# Shaping a nanobody against the bacterial toxin RelE

The site on the addiction module toxin RelE poses a mixed chemical problem. Leucine, isoleucine and valine side chains lie among arginines, lysines and glutamates, on a surface built from helices and a neighbouring strand. A binder must cover nonpolar groups while leaving charged ones access to water or a suitable partner.

Target sequence: MYKLLISDRARKELKKISRLHQEAIITALVEIKSDPLSGKPLKRELTGRISYRVGVYRIIYKINKLDKTIQIMTAGHRSIVYN

Starting nanobody: QVQLQESGGGLVQAGGSLRLSCAASGRDIYIATAGWYRQAPGKEREFVATINIKGSTNYADSVKGRFTISRDNAKNTVYLQMNSLKPEDTAVYYCAAGIVKLLPNGIEIDENPKYWGQGTQVTVSS

Backbone model:
């Protein structure tokens, strides 16, 4: 069973959005924990990261299979998470 | 600290309806899987209904078609709509929930219900 870790940046990003969108993102985090490969693997300079879509928001994360951890790196609007 | 509070119980005639509510309180918490359980006098607590975080539901055979579980995530509240009530539905109804907690450096997910309310009495008279 994977353990979810959240960066300080991602936590702050999540707290800035409305409660309704927070609920959708929290639901997605539960899904990611149960199926870490459900997101879309990213390429080029972002290789090793995975993107999970929640409406106009994206959750960017990495999987460490040895430690059985998932690091949530960003959780924000699609317009800013890839920059 | 997470607390669950049931409300909406009471006395109703057979054939009637009641709506139970279960509100979760606490900072930075979200309801994961939630459910309703009931215990009649002299009997063991029994499963009634569950709803997972995605809204998928499951019901005991004895209540299918009469009871509906639902959730309002914005209010951290779970509901049980009870229709066509029968005297055998008389019991103390408990809500139980798993919780997602947002911690400073992690996210704790207790998917299975481990937090319980104090219960609300439902009495169905003939």

Every structure and binding outcome here is computed, and none is measured. Residues are numbered sequentially along each chain, without an antibody numbering scheme. All mutations are in the binder, and each candidate is made from and compared with the reference, the best design so far.

## 1. Y30I/L103F

The Y30I/L103F variant's predicted affinity sinks far below that of the reference, the starting nanobody. In CDR1, Y30 lies against the target's R19, E23 and I26 and hydrogen-bonds to Q22. In CDR3, L103 makes a backbone hydrogen bond to target R11. The candidate cannot be placed reliably on the target, and the effects of its mutations cannot be separated.

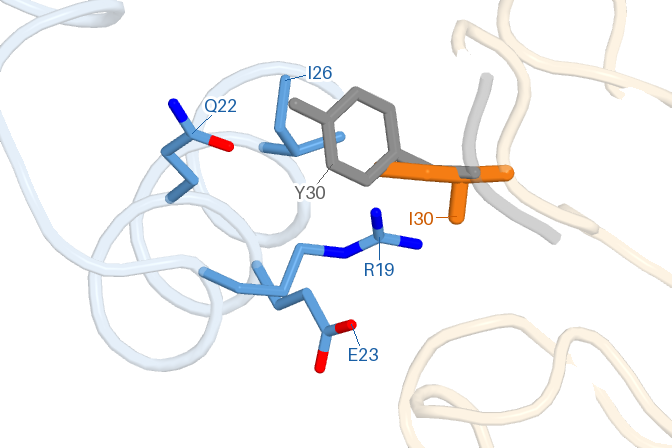
Y30I beside target R19, Q22, E23 and I26, with the old side chain gray, the new one orange and target residues blue. Dashes in these pictures mark polar contacts in a single prediction; the text follows the consensus of the predictions, so the two can differ.

## 2. Y30H/I53A

With Y30H/I53A applied, binding is predicted to be reduced. H30 hydrogen-bonds to target Q22 and E23 and still meets I26, but no longer covers R19. In CDR2, I53 rests against target T27 and V30, which alanine only grazes. Both side chains shrink, so lost surface contact at either position could be responsible.

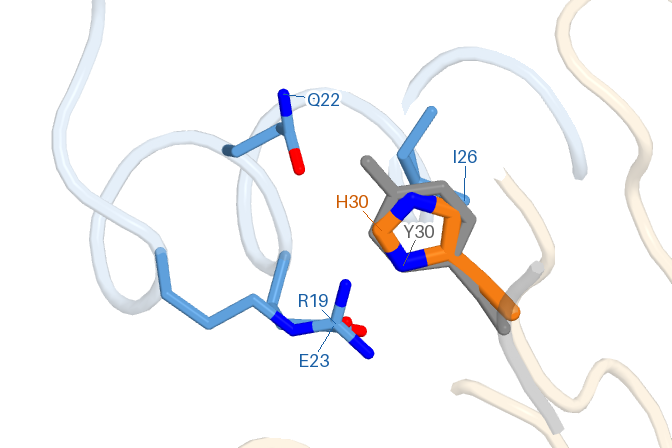
Y30H with target R19, Q22, E23 and I26.

## 3. K54Y

If K54Y is tested, it is expected to come out level with the reference. K54 in CDR2 touches target E31. Tyrosine keeps that contact, adds a hydrogen bond to it and reaches target T27. Extra contacts need not bring a net gain, perhaps because polar groups must give up water to form them. The reference stays.

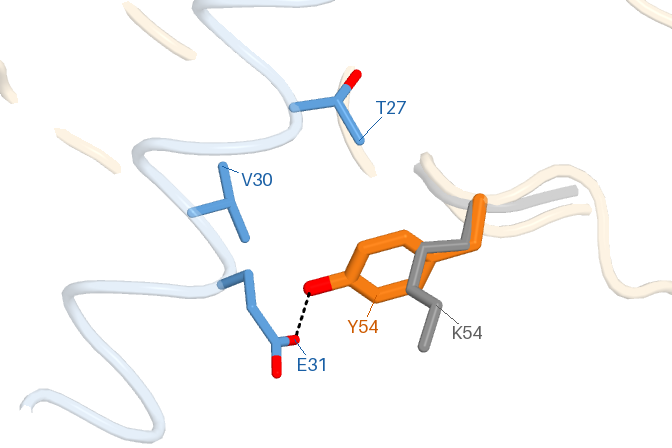
K54Y with target T27, V30 and E31.

## 4. L102I

The L102I variant's modelled affinity seems about the same as the reference's. L102 in CDR3 lies against target R11 and L14, with a backbone hydrogen bond to R11, whereas isoleucine meets target I26. Binder D28 loses its salt bridge to target R11, and binder I29 its backbone hydrogen bond to target R19. Possibly in compensation, binder R27 no longer sits near the like charge of target K15. The mutation is not kept.

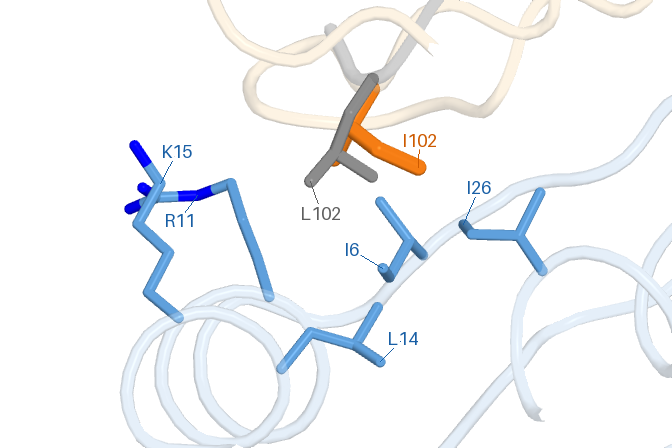
L102I with target I6, R11, L14, K15 and I26.

## 5. Y30T

Were the binder to take on Y30T, the predicted result would be a large loss of binding. No dependable bound structure emerges. Threonine retains a hydroxyl but is probably too short to span target R19, Q22, E23 and I26 as tyrosine does.

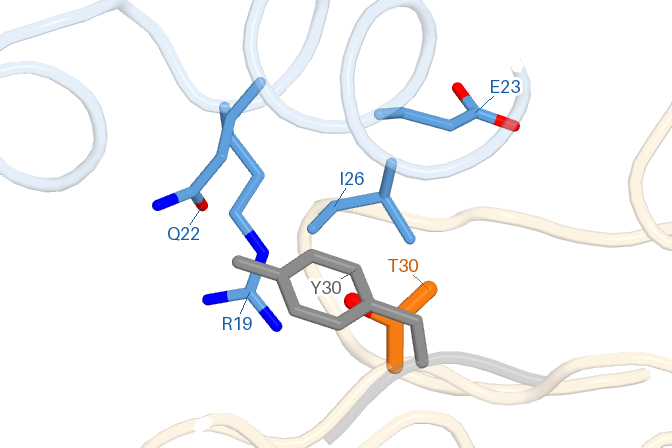
Y30T with target R19, Q22, E23 and I26.

## 6. V100M/I107L

The V100M/I107L variant's computed affinity falls far below the reference's. Both positions are in CDR3, and M100 touches target I26 just as valine does. I107 contacts target L4, I6 and L29 and shares a backbone-to-backbone hydrogen bond with L4. Leucine instead meets target I26 and L29 and loses that bond, while binder I109 loses contact with target K33. Release of the target strand is a plausible cause, although neither mutation is tested alone.

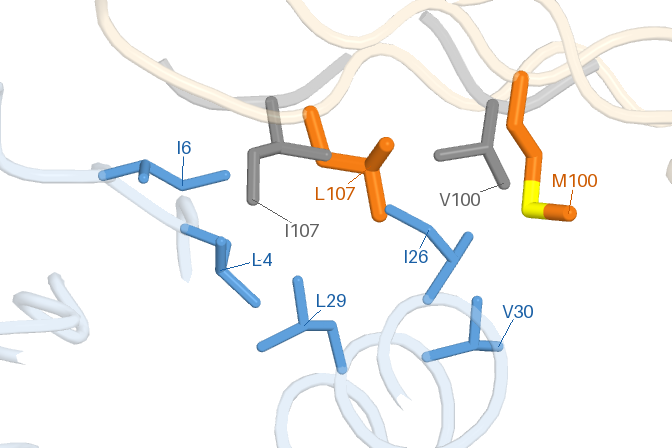
V100M/I107L with target L4, I6, I26, L29 and V30.

## 7. Y30N

With Y30N applied, predicted binding is sharply reduced. The model gives no trustworthy arrangement from which to read new contacts. As with threonine, a small polar side chain appears unable to replace the ring lying along the target helix, even though it can form hydrogen bonds.

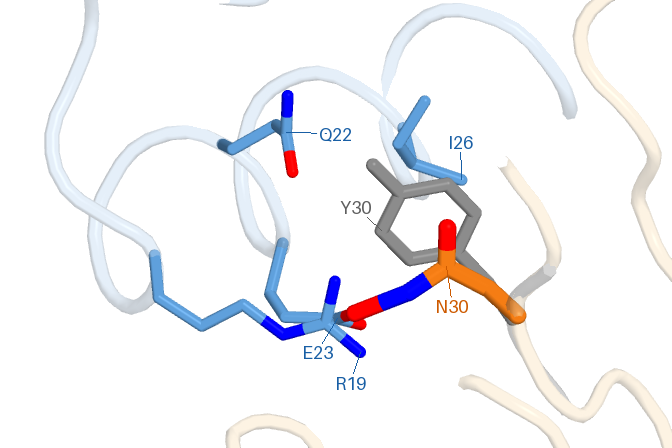
Y30N with target R19, Q22, E23 and I26.

## 8. V100A/L102P

If V100A/L102P is tested, it is expected to finish far behind the reference. V100 covers target I26 and L102 meets target R11 and L14, but the candidate's placement is uncertain. Alanine removes nonpolar surface, while proline constrains the loop and removes a backbone NH. Either could disrupt CDR3.

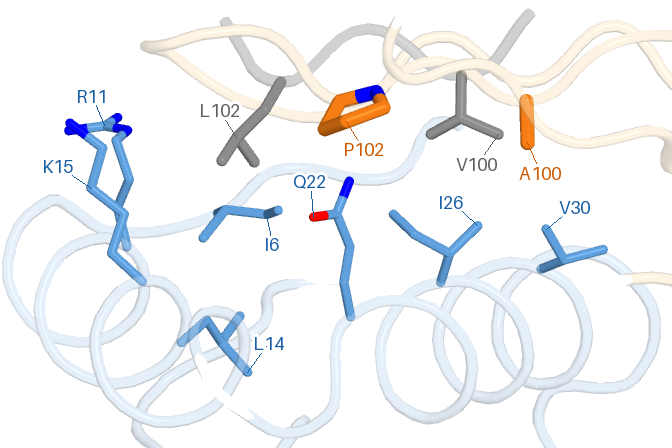
V100A/L102P with target I6, R11, L14, K15, Q22, I26 and V30.

## 9. D28N

The D28N variant's affinity, as modelled, appears lower than the reference's. D28 in CDR1 forms salt bridges with target R11 and K15, whereas neutral asparagine holds no lasting contact. The backbone bond between binder I107 and target L4 also disappears. Binder P104 gains a backbone hydrogen bond to target R11, and binder R27 is no longer near target K15, but these changes seem insufficient. Since the two side chains are similar in size, the lost charge probably matters.

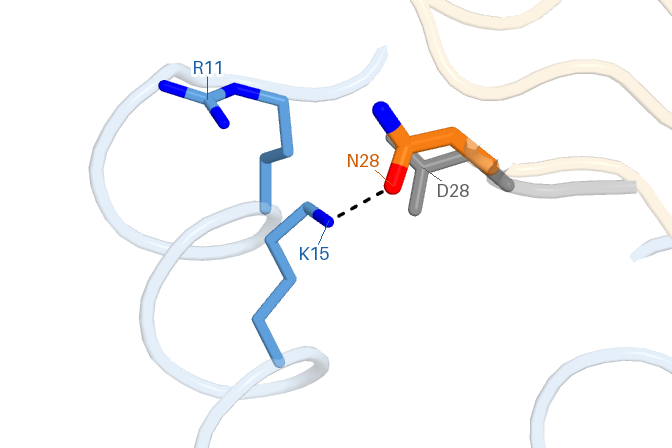
D28N with target R11 and K15.

## 10. G106T

Were the binder to take on G106T, the result would be a large predicted improvement in binding. G106 in CDR3 only brushes target L4, L5 and I6, and threonine touches these and K3 just as lightly, so the contacts do not explain the gain. One possibility is that replacing flexible glycine steadies the loop in an extended shape beside the target strand. This candidate becomes the reference.

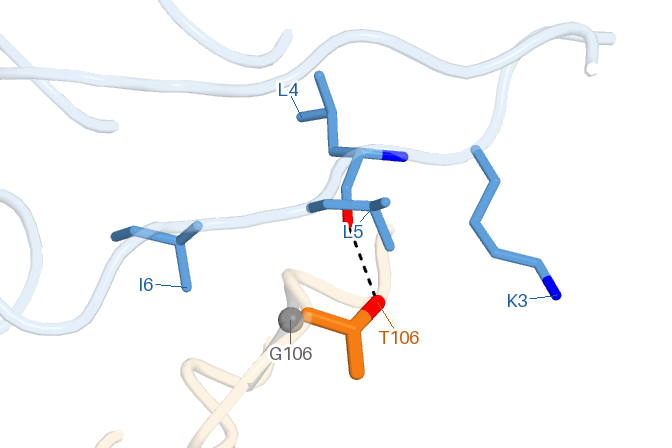
G106T with target K3, L4, L5 and I6.

## 11. Y30W/N52S

The Y30W/N52S variant's predicted affinity stays level with the new reference. Tryptophan covers target R19, Q22, E23 and I26 without tyrosine's hydrogen bond to Q22, suggesting that a broad ring matters more than that bond. Position 52 in CDR2 has no persistent target contact before or after, and binder L102 loses its backbone bond to target R11. The candidate is set aside.

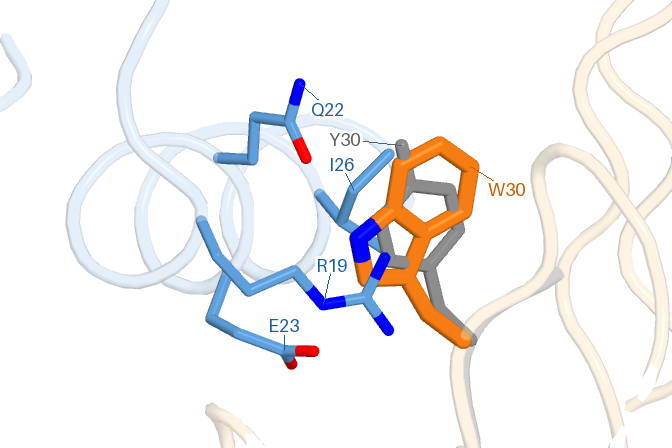
Y30W with target R19, Q22, E23 and I26.

## 12. N105T

With N105T applied, binding is predicted to be maintained. This CDR3 residue bonds to target I6 backbone to backbone, which threonine does as well. The hydrogen bond from binder L102 to target R11 again disappears without evident cost. The reference is unchanged.

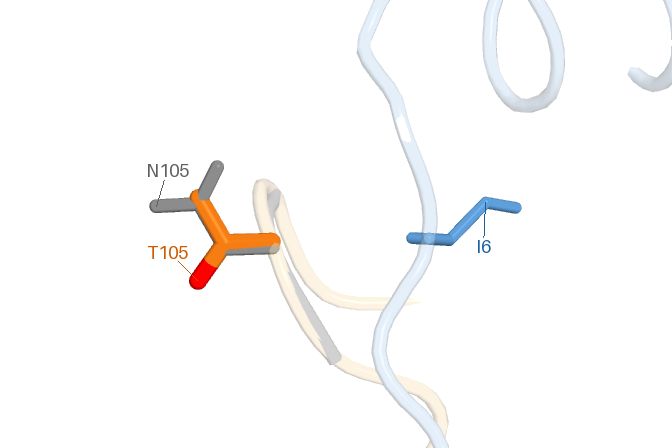
N105T with target I6.

## 13. K54R

If K54R is tested, the prediction is a tie with the reference. In this reference, K54 both touches target E31 and forms a salt bridge with it. Arginine preserves the positive charge and both interactions, and is not adopted.

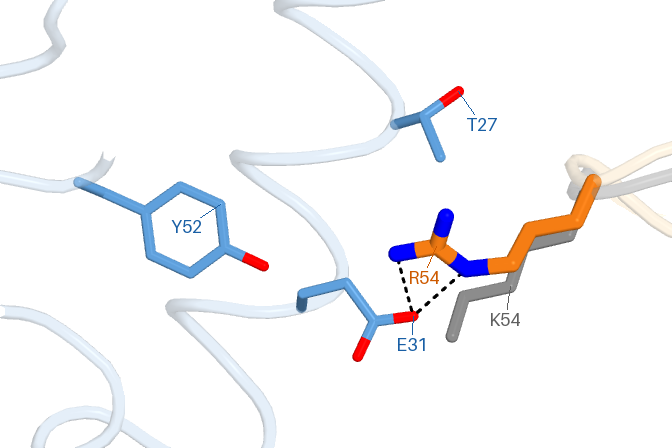
K54R with target T27, E31 and Y52.

## 14. Y30W/A32K

The Y30W/A32K variant's computed affinity appears higher than the reference's. W30 lies against target R19, Q22 and I26, giving up tyrosine's E23 contact and Q22 hydrogen bond. In CDR1, A32 has no stable target contact, and lysine only skims target V30. Binder I53 gains contact with target I26. Meanwhile, binder K54 loses its packing against target E31, binder E111 its contact with target V30, and binder L102 its backbone bond to target R11.

The level outcome of Y30W/N52S hints that K32 contributes, but neither mutation is isolated, and the contacts offer no clear explanation. Both are carried forward in the new reference.

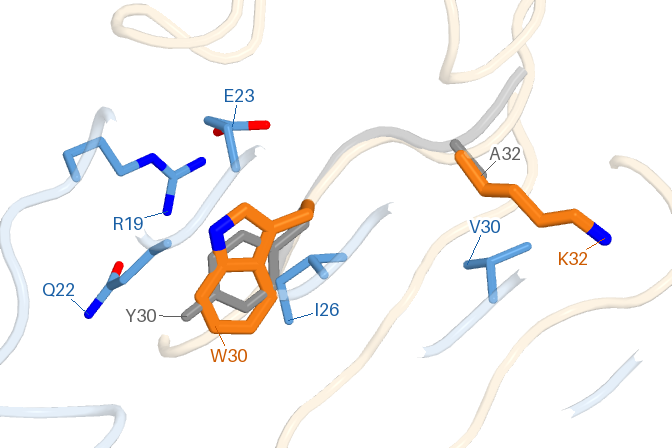
Y30W/A32K with target R19, Q22, E23, I26 and V30.

## 15. P104S/N105S

Were the binder to take on P104S/N105S, no appreciable change in binding would be expected. Like proline, S104 in CDR3 makes only glancing contact with target I6 and R11, and S105 retains the backbone bond to target I6. These side chains appear to contribute little, and the reference stands.

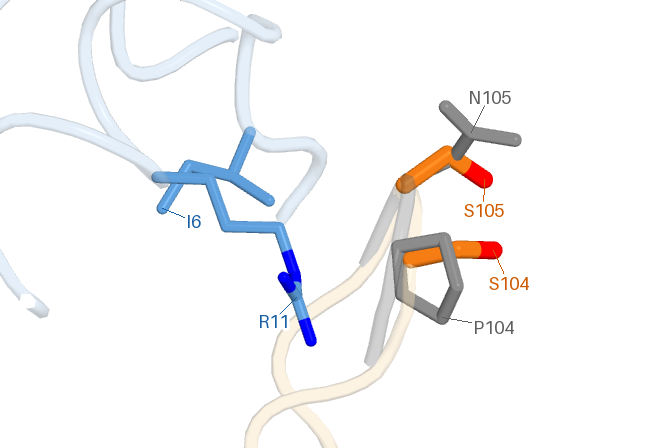
P104S/N105S with target I6 and R11.

## 16. K54L/T106E

The K54L/T106E variant's predicted affinity remains about level with the reference. Leucine gives up the salt bridge from K54 to target E31 and loosens the contact with target T27. Where T106 merely grazes the target strand, glutamate lies against its K3 and forms a salt bridge. Binder I107 gains contact with target L29, while binder I53 loses target I26. Gains and losses may cancel, and the pair is not kept.

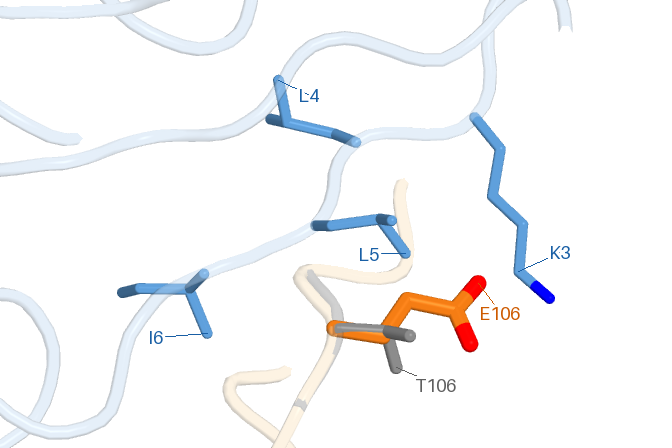
T106E with target K3, L4, L5 and I6.

## The resulting design

The best design is candidate 14, which carries Y30W/A32K/G106T and is predicted to bind far better than the starting nanobody.

Final sequence: QVQLQESGGGLVQAGGSLRLSCAASGRDIWIKTAGWYRQAPGKEREFVATINIKGSTNYADSVKGRFTISRDNAKNTVYLQMNSLKPEDTAVYYCAAGIVKLLPNTIEIDENPKYWGQGTQVTVSS

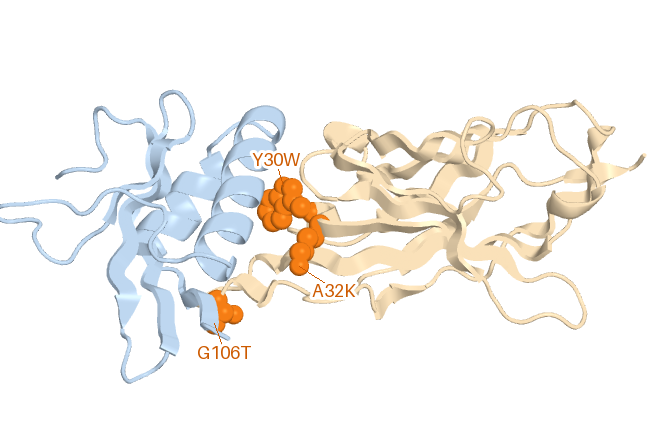
The final complex, with the target pale blue, the binder pale orange and side chains that differ from the start as orange spheres.

## What RelE asks of a binder

Along the target's helices, the predictions favor a large aromatic residue, tyrosine or tryptophan, at binder position 30 to cover target R19, Q22 and I26. They also favor a negative charge at binder position 28, facing target K15. The binder's nonpolar I53, V100, L102 and I109 cover further helical surface, and K32 is supported only together with W30.

Along the target's strand, they favor keeping the backbone bonds from binder positions 105 and 107 to target I6 and L4, with isoleucine at 107 and threonine in place of glycine at 106. Glutamate at 106 is tolerated alongside K54L, and binder positions 54, 104 and 105 accept the alternatives tried.

The predictions argue against small side chains at binder position 30, neutralizing D28, and the CDR3 pairs V100M/I107L and V100A/L102P.